Researcher: The target is a Rieske 2Fe-2S domain-containing protein from Armatimonadota.

Target sequence: MPFSQTEIALKSVNLGSIQQIPPGEGREFAVDGELIAIFHSRNGKTYATQALCPHRQAPLADGLLGGATLQCPYHAWKFDLETGRKLGDDACELDTYAVNLTAAGEIILTL

Starting minibinder: QLSKEERKKILSMSEEEAKKRYKEYKRLKRKYTEKYTFEELQEVLKPLQSEAYLIIFSLKYRRLLRLQ

Co-folded model of the target and the binder:
Amino acid sequence: MPFSQTEIALKSVNLGSIQQIPPGEGREFAVDGELIAIFHSRNGKTYATQALCPHRQAPLADGLLGGATLQCPYHAWKFDLETGRKLGDDACELDTYAVNLTAAGEIILTL
Amino acid sequence: QLSKEERKKILSMSEEEAKKRYKEYKRLKRKYTEKYTFEELQEVLKPLQSEAYLIIFSLKYRRLLRLQ
Repeated sequence: MPFSQTEIALKSVNLGSIQQIPPGEGREFAVDGELIAIFHSRNGKTYATQALCPHRQAPLADGLLGGATLQCPYHAWKFDLETGRKLGDDACELDTYAVNLTAAGEIILTL
Repeated sequence: QLSKEERKKILSMSEEEAKKRYKEYKRLKRKYTEKYTFEELQEVLKPLQSEAYLIIFSLKYRRLLRLQ
């Protein structure tokens, strides 16, 4: 199983200080050819999702953030950042990623 | 998909103008998020969102067109 485990192995990437993202905002990062949005919530948590809204590929980092709720900047679709689910129905779901802060406030993203 | 009118509005804005207006959108959004709750932001930012949508898509849509 060593080769198969290598193909599905997750990796962690340090994206730098959470201070580069003002509280209440999101920022888009390019990580190994993927675009990931990182959100610095005023609820004290950090979230990571796909960068583009599945509806019309609006950049989610430009949306409105309140707690764990993200509102897409285009048609005001709302998503629960804890689960990736769209609020109001089950029509779509965001890819989410594990993200944590170190004690020094550095963003550790796991893909 | 975008309507013909939305596409025309998006493409009529130069990339330089779109970048300038995008910076102003980000400044206003940050100012309001410091002042209002999330529920209040939805109402206060409604007029700004339609303009913000056009600005944001002007920057992103041009790149998507080149990829398609």

Modeller: All the structures and binding effects here come from computation, with none measured.

Researcher: What happens with Leu54 to Ile and Phe57 to Met in the binder's third helix?

Modeller: The predicted effect is neutral, so the starting design remains the parent. Neither residue at 54 holds a steady contact with the target. Phe57 rests against target Ala58 and methionine loses that contact, which suggests it contributes little here.

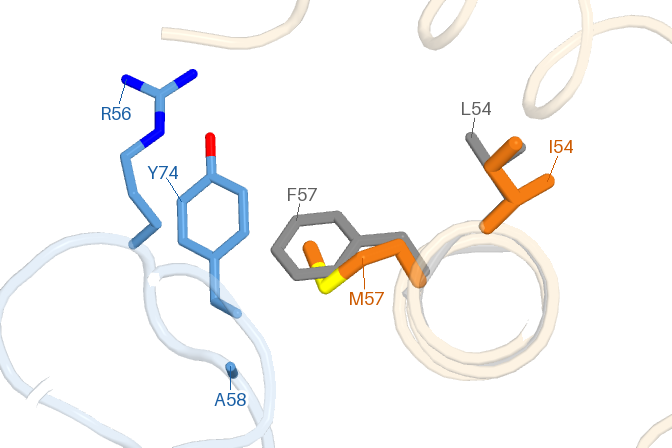
Phe57 to Met and Leu54 to Ile near target Arg56, Ala58 and Tyr74, with old side chains gray, new ones orange and target residues blue. In every panel, a dashed line is a polar contact in that particular model; the text goes by what most predictions agree on, which may be fewer bonds.

Researcher: And binder Gln42 to Val, in the same helix?

Modeller: It ties with the parent and is not kept. Glutamine both touches and hydrogen-bonds to Gln71, on a target strand. Valine keeps only the nonpolar contact, so the hydrogen bond seems dispensable.

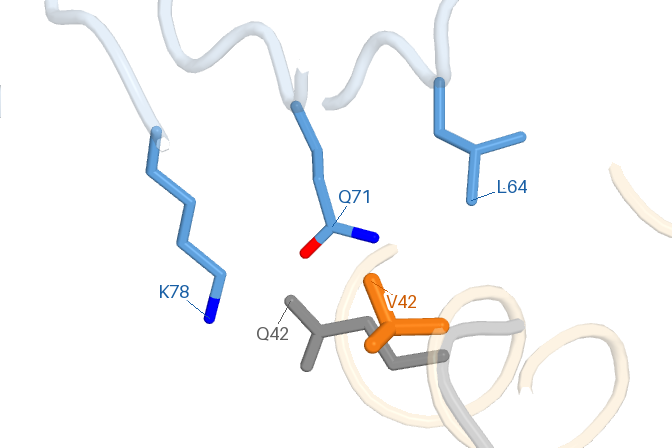
Gln42 to Val, with target Leu64, Gln71 and Lys78.

Researcher: What about Ile56 to Phe with Leu64 to Arg, both in the binder's third helix?

Modeller: The score is essentially unchanged, and the parent stays. Ile56 lies against target Pro59 and Asp62, while the binder's Leu64 has no lasting partner. The variant's placement is uncertain, so I can't say whether the ring fits.

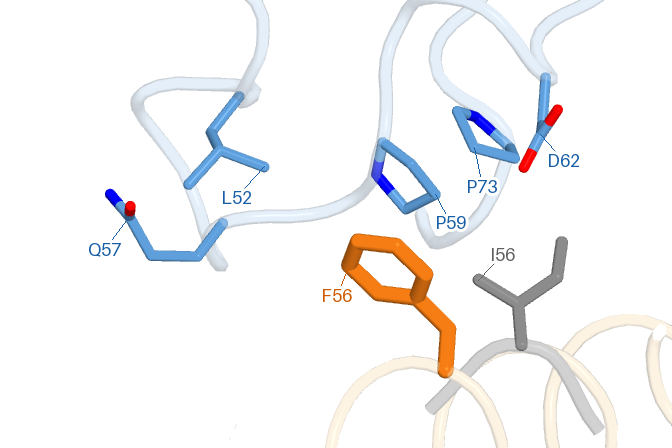
Ile56 to Phe, with target Leu52, Gln57, Pro59, Asp62 and Pro73.

Researcher: Suppose the binder takes Tyr22 to Trp, Lys29 to His and Leu64 to Lys.

Modeller: That variant is inferior by the score and is dropped. In the parent's second helix, Tyr22 hydrogen-bonds to target Asp62, and Lys29 bonds to the backbone of Asp62 and Gly63 while touching target Leu64. Binder position 64 has no steady contact. Disturbing those bonds could be costly, but no reliable pose emerges and no change is isolated.

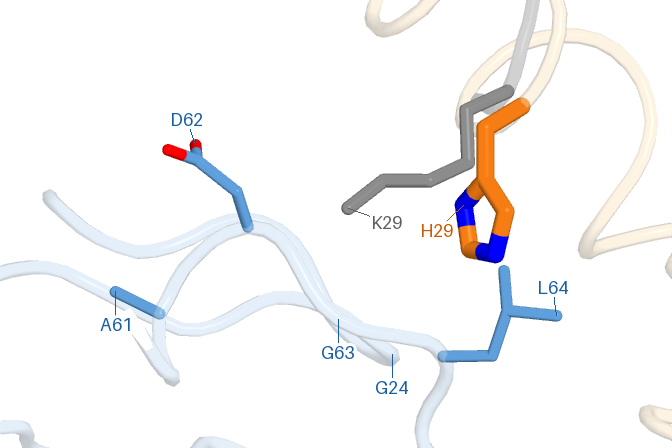
Lys29 to His, overlaid on the parent's pose, with target Gly24, Ala61, Asp62, Gly63 and Leu64.

Researcher: How do Lys29 to Glu and Lys60 to Arg fare?

Modeller: The predicted effect is positive, and this becomes the parent. Glu29 gives up lysine's backbone bonds but still touches target Leu64. In the third helix, Lys60 has no steady partner, whereas Arg60 forms a salt bridge with target Glu28 and leans on Pro59. Arginine's long reach and broad charged tip may suit that site.

The pose also shifts. Binder Lys26 bonds to the Asp62 backbone, Thr33 meets target Arg42, and Ile56 reaches target Tyr74. Binder Gln1 and Tyr25 lose their hydrogen bonds to target Arg56 and Asp62, respectively. With so much moving, the credit stays with the pair.

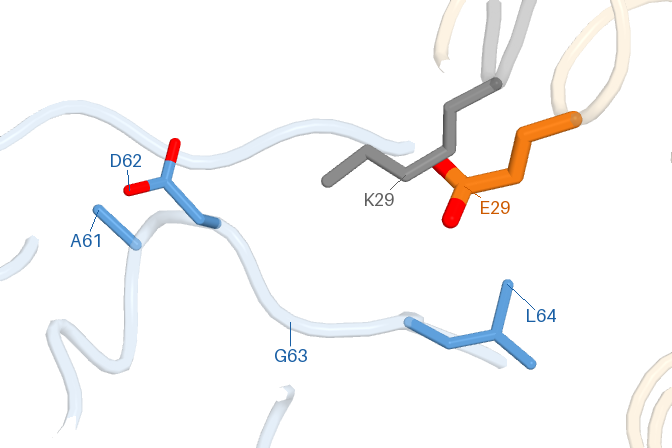
Lys29 to Glu, with target Ala61, Asp62, Gly63 and Leu64.

Researcher: What do Gln49 to Leu and Ile56 to Met do in the third helix?

Modeller: They have a strongly negative predicted effect and are discarded. In the parent, Gln49 only grazes target Gln71 and Ala76, while Ile56 sits against Pro59, Asp62 and Tyr74. Losing a polar group at 49 or a branched shape at 56 might matter, but the variant has no dependable pose to check.

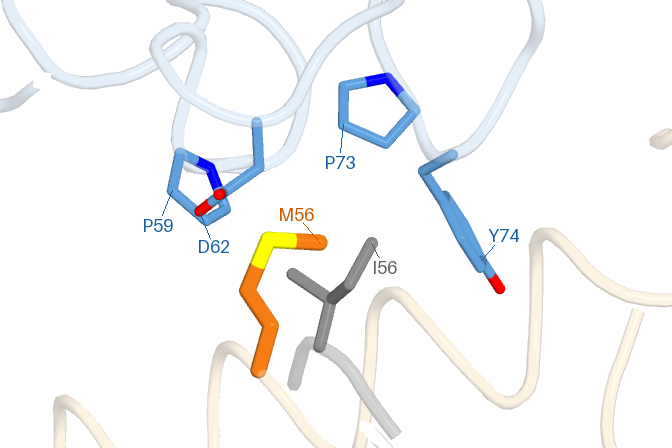
Ile56 to Met, with target Pro59, Asp62, Pro73 and Tyr74.

Researcher: And Glu29 to Leu together with Leu41 to Phe?

Modeller: The parent is superior by the score and stays. Both original residues touch target Leu64, one from the second helix and one from the third. More hydrophobic side chains might seem a natural match for a leucine, yet the variant cannot be placed confidently, and the cause is unresolved.

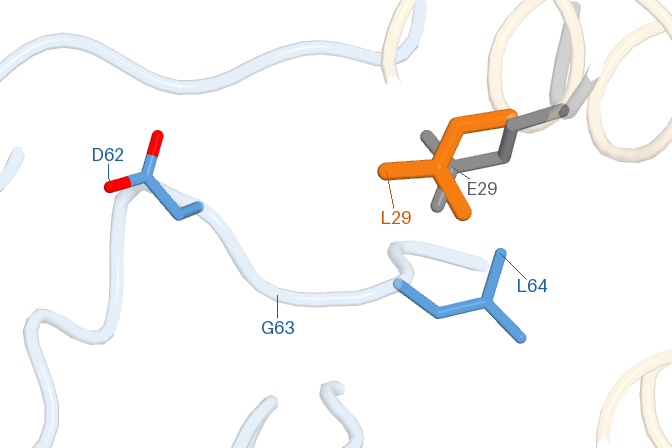
Glu29 to Leu, with target Asp62, Gly63 and Leu64.

Researcher: What comes of Phe38 to Ala and Tyr53 to Trp?

Modeller: A large drop by the score, so neither is kept. In the parent's third helix, Phe38 covers target Leu64, Leu65, Gly66 and Thr69, and Tyr53 meets loop residues Tyr74 and His75. Alanine is too small to cover that strand surface, and tryptophan may crowd the loop. Both are inferences, since the variant's pose is unreliable.

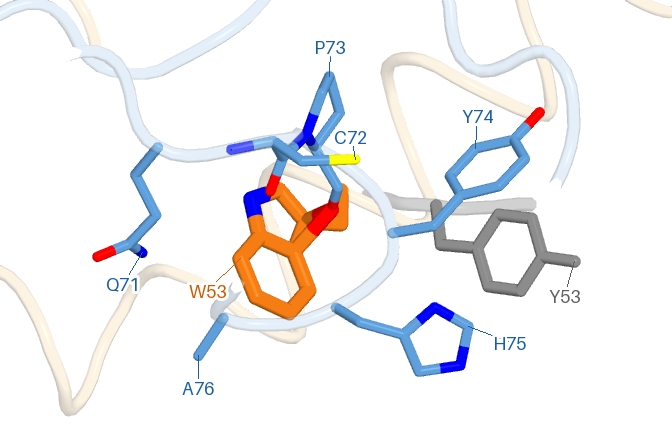
Tyr53 to Trp, with target Gln71 through Ala76.

Researcher: What does Gln42 to Val do on the present parent?

Modeller: Here it is superior by the score and is carried forward. As before, valine loses the hydrogen bond to target Gln71 but stays in contact with it. Those contacts don't explain the gain. A compact side chain may suit the shifted pose, and a change that is neutral in one background can evidently help in another.

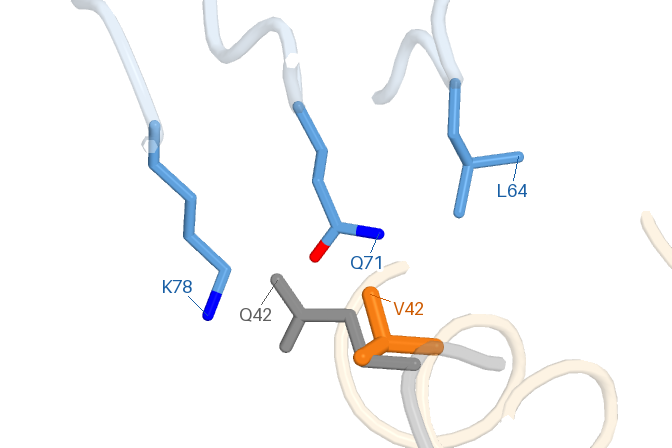
Gln42 to Val beside target Leu64, Gln71 and Lys78.

Researcher: How about Lys26 to His with Gln49 to Met?

Modeller: The predicted effect is strongly negative, and the parent stands. Lys26, in the second helix, donates a hydrogen bond to the backbone of target Asp62, while Gln49 brushes Tyr74, His75 and Ala76. Histidine is shorter and mostly uncharged, so it may miss that bond, but without a trustworthy pose either change could be responsible.

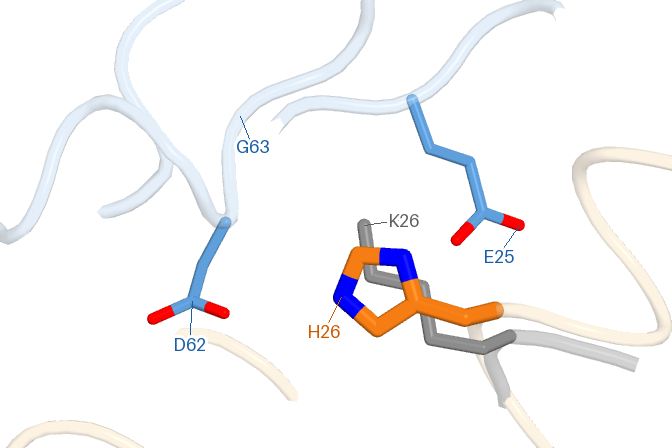
Lys26 to His, overlaid on the parent's pose, with target Glu25, Asp62 and Gly63.

Researcher: And Gln1 to Gly with Gln49 to Ala?

Modeller: This variant is far inferior by the score and is set aside. Gln1, at the binder's tip, has no steady contact in the parent, so suspicion falls on position 49. Its light touch on the target hardly explains such a loss, though, and the variant's placement is uncertain.

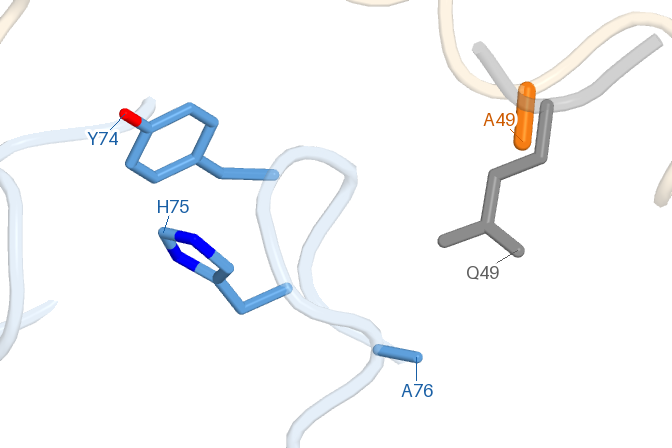
Gln49 to Ala, with target Tyr74, His75 and Ala76.

Researcher: What if Ser3 to Thr, Glu29 to Gln and Gln49 to Ala come together?

Modeller: The predicted effect is strongly negative, so none is kept. Loop position 3 has no steady contact either way. Gln29 removes a negative charge near target Glu25, keeps touching Leu64 and bonds to the Gly63 backbone. Binder Tyr25, Lys26 and Phe57 also gain contacts, with target Asp62, Glu25 and Ala58 respectively.

Ala49, however, loses touch with the target. Every variant replacing Gln49 falls sharply, which suggests that it matters more than its contacts show, though it is never changed alone.

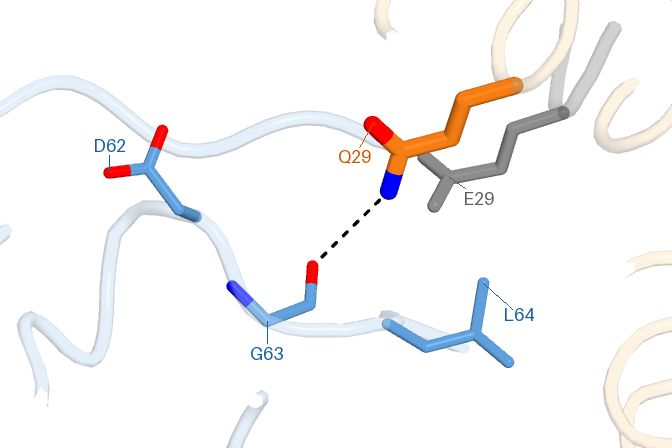
Glu29 to Gln, with target Asp62, Gly63 and Leu64.

Researcher: What about Leu41 to Arg by itself?

Modeller: It is inferior by the score, so leucine stays. Arginine gains a hydrogen bond to the backbone of target Leu65 but gives up the contact with Leu64. Nonpolar packing appears to be worth more on this strand than the new bond.

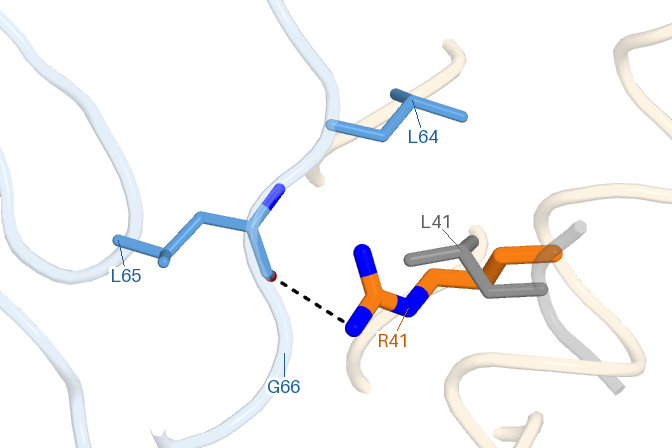
Leu41 to Arg, with target Leu64, Leu65 and Gly66.

Researcher: How do Leu45 to Trp, Ala52 to Phe and Ile56 to Leu turn out, all along the third helix?

Modeller: The predicted effect is positive, and all three enter the parent. Trp45 keeps leucine's contact with target Leu64. Phe52 reaches Asp62, where alanine has no steady contact. Leu56 retains isoleucine's partners, Pro59 and Asp62, and adds Pro73 and Tyr74. Binder Lys26 also gains a salt bridge with Asp62. Fuller nonpolar coverage is a plausible reason, though the individual contributions are unknown.

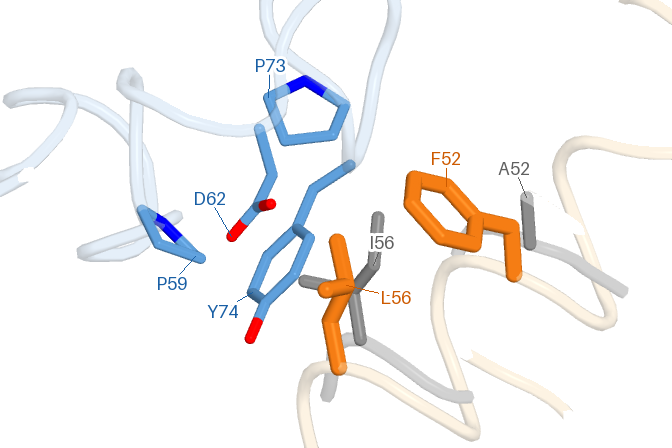
Ile56 to Leu and Ala52 to Phe, with target Pro59, Asp62, Pro73 and Tyr74.

Researcher: And Trp45 to Gln with Tyr53 to Gln?

Modeller: By the score, that is far inferior, and it is dropped. The glutamines still touch the same target residues, Leu64 and Tyr74 respectively, and binder Arg63 even gains a salt bridge with target Glu28. Slim polar side chains probably bury less nonpolar surface than the rings they replace.

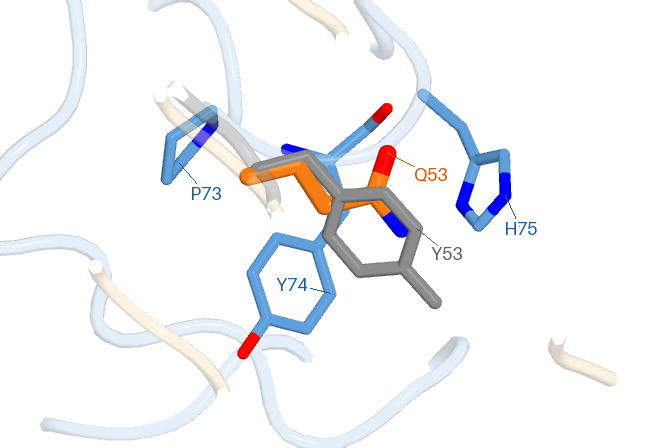
Tyr53 to Gln, with target Pro73, Tyr74 and His75.

Researcher: What happens with Lys26 to Arg and Glu29 to Lys?

Modeller: The predicted effect is neutral, leaving the parent in place. Position 26 loses its salt bridge with target Asp62, and the arginine sits near the like charge of target Arg27. Lys29 keeps the Leu64 contact and restores bonds to the Asp62 and Gly63 backbone, while binder Arg30 meets target Pro22. The gains and losses may cancel.

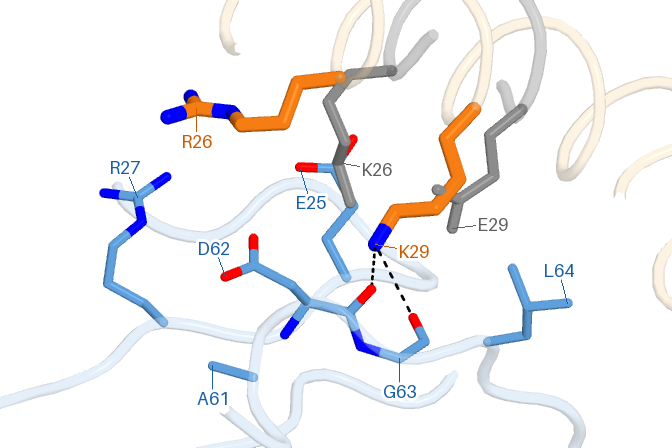
Glu29 to Lys and Lys26 to Arg, with target Glu25, Arg27 and Ala61 through Leu64.

Researcher: What about Glu29 to Gln paired with Lys46 to Arg?

Modeller: This variant is superior by the score and becomes the parent. Gln29 still touches target Leu64, and its amide donates a hydrogen bond to the Asp62 backbone, which charged glutamate cannot do. Binder Phe52 also reaches target Pro73. Position 46, in the third helix, has no steady contact before or after, so Gln29 is the likelier contributor, although it isn't isolated.

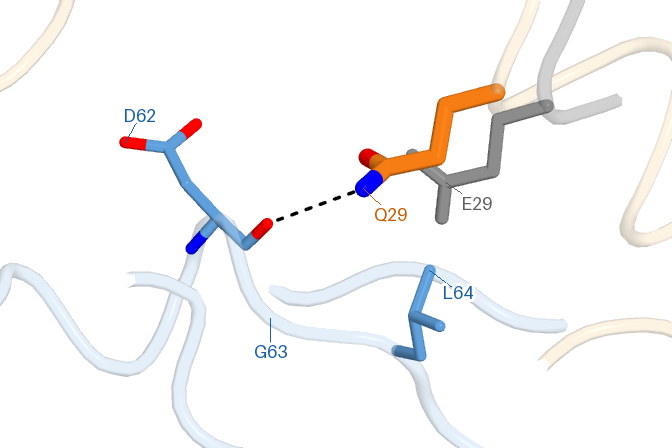
Glu29 to Gln beside target Asp62, Gly63 and Leu64.

Researcher: And Tyr22 to Trp with Phe38 to His?

Modeller: The predicted effect is strongly negative, and neither is kept. Trp22 preserves tyrosine's hydrogen bond and contact with target Asp62. His38 bonds to the Gly66 backbone and still touches Gly66 and Thr69, but loses phenylalanine's contacts with Leu64, Leu65 and Lys78. Binder Arg30 and Glu34 gain contacts with target Arg42. Lost hydrophobic coverage at 38 looks the likelier cause, though Trp22 also appears in an earlier inferior variant.

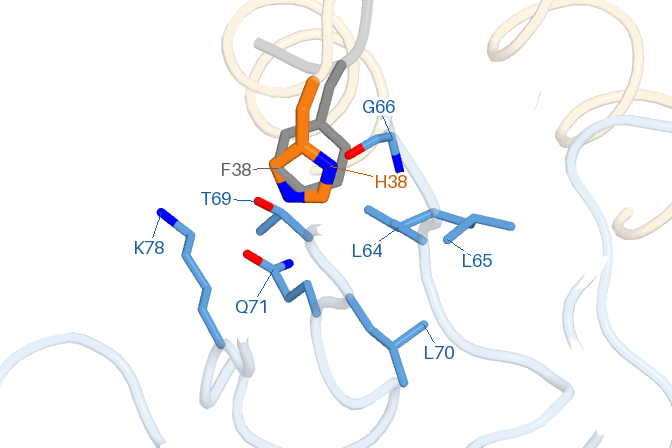
Phe38 to His, with target Leu64 through Gly66, Thr69 through Gln71, and Lys78.

Researcher: Which design is best overall?

Modeller: The one carrying Gln29, Val42, Trp45, Arg46, Phe52, Leu56 and Arg60. It is far superior to the start by the score, and its predicted interface is confident.

Final sequence: QLSKEERKKILSMSEEEAKKRYKEYKRLQRKYTEKYTFEELVEVWRPLQSEFYLILFSLRYRRLLRLQ

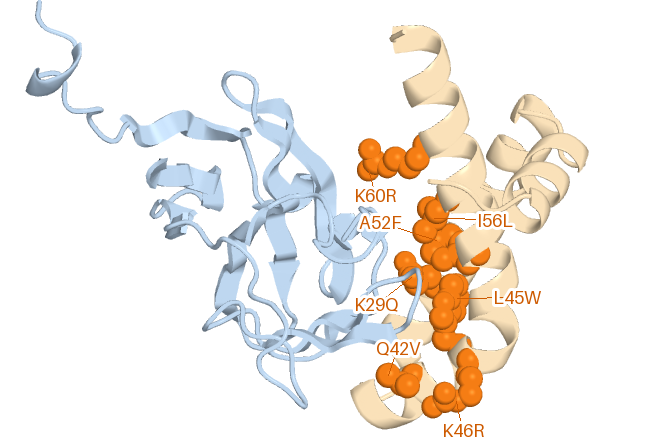
The final complex, with the target pale blue, the binder pale orange and side chains that differ from the start as orange spheres.

Researcher: So what does this target want from a binder?

Modeller: The predictions favor a nonpolar face on the third helix. Phe38, Leu41 and Trp45 cover the target strand around Leu64, with compact Val42 against Gln71. Aromatic Phe52, Tyr53 and Phe57, together with Leu56, cover target Pro59, Asp62, Pro73 and Tyr74.

They also favor polar partners for the target's acidic residues. Around Asp62, binder Tyr22 supplies a hydrogen bond, Lys26 a salt bridge and Gln29 a neutral donor to the backbone. Binder Arg30 pairs with target Glu25, and Arg60 with Glu28.

They argue against arginine at 41 and, from combined changes only, against small or polar replacements for the rings at 38, 45 and 53, or replacing Gln49. In these models, an extra hydrogen bond or salt bridge does not make up for weaker nonpolar packing.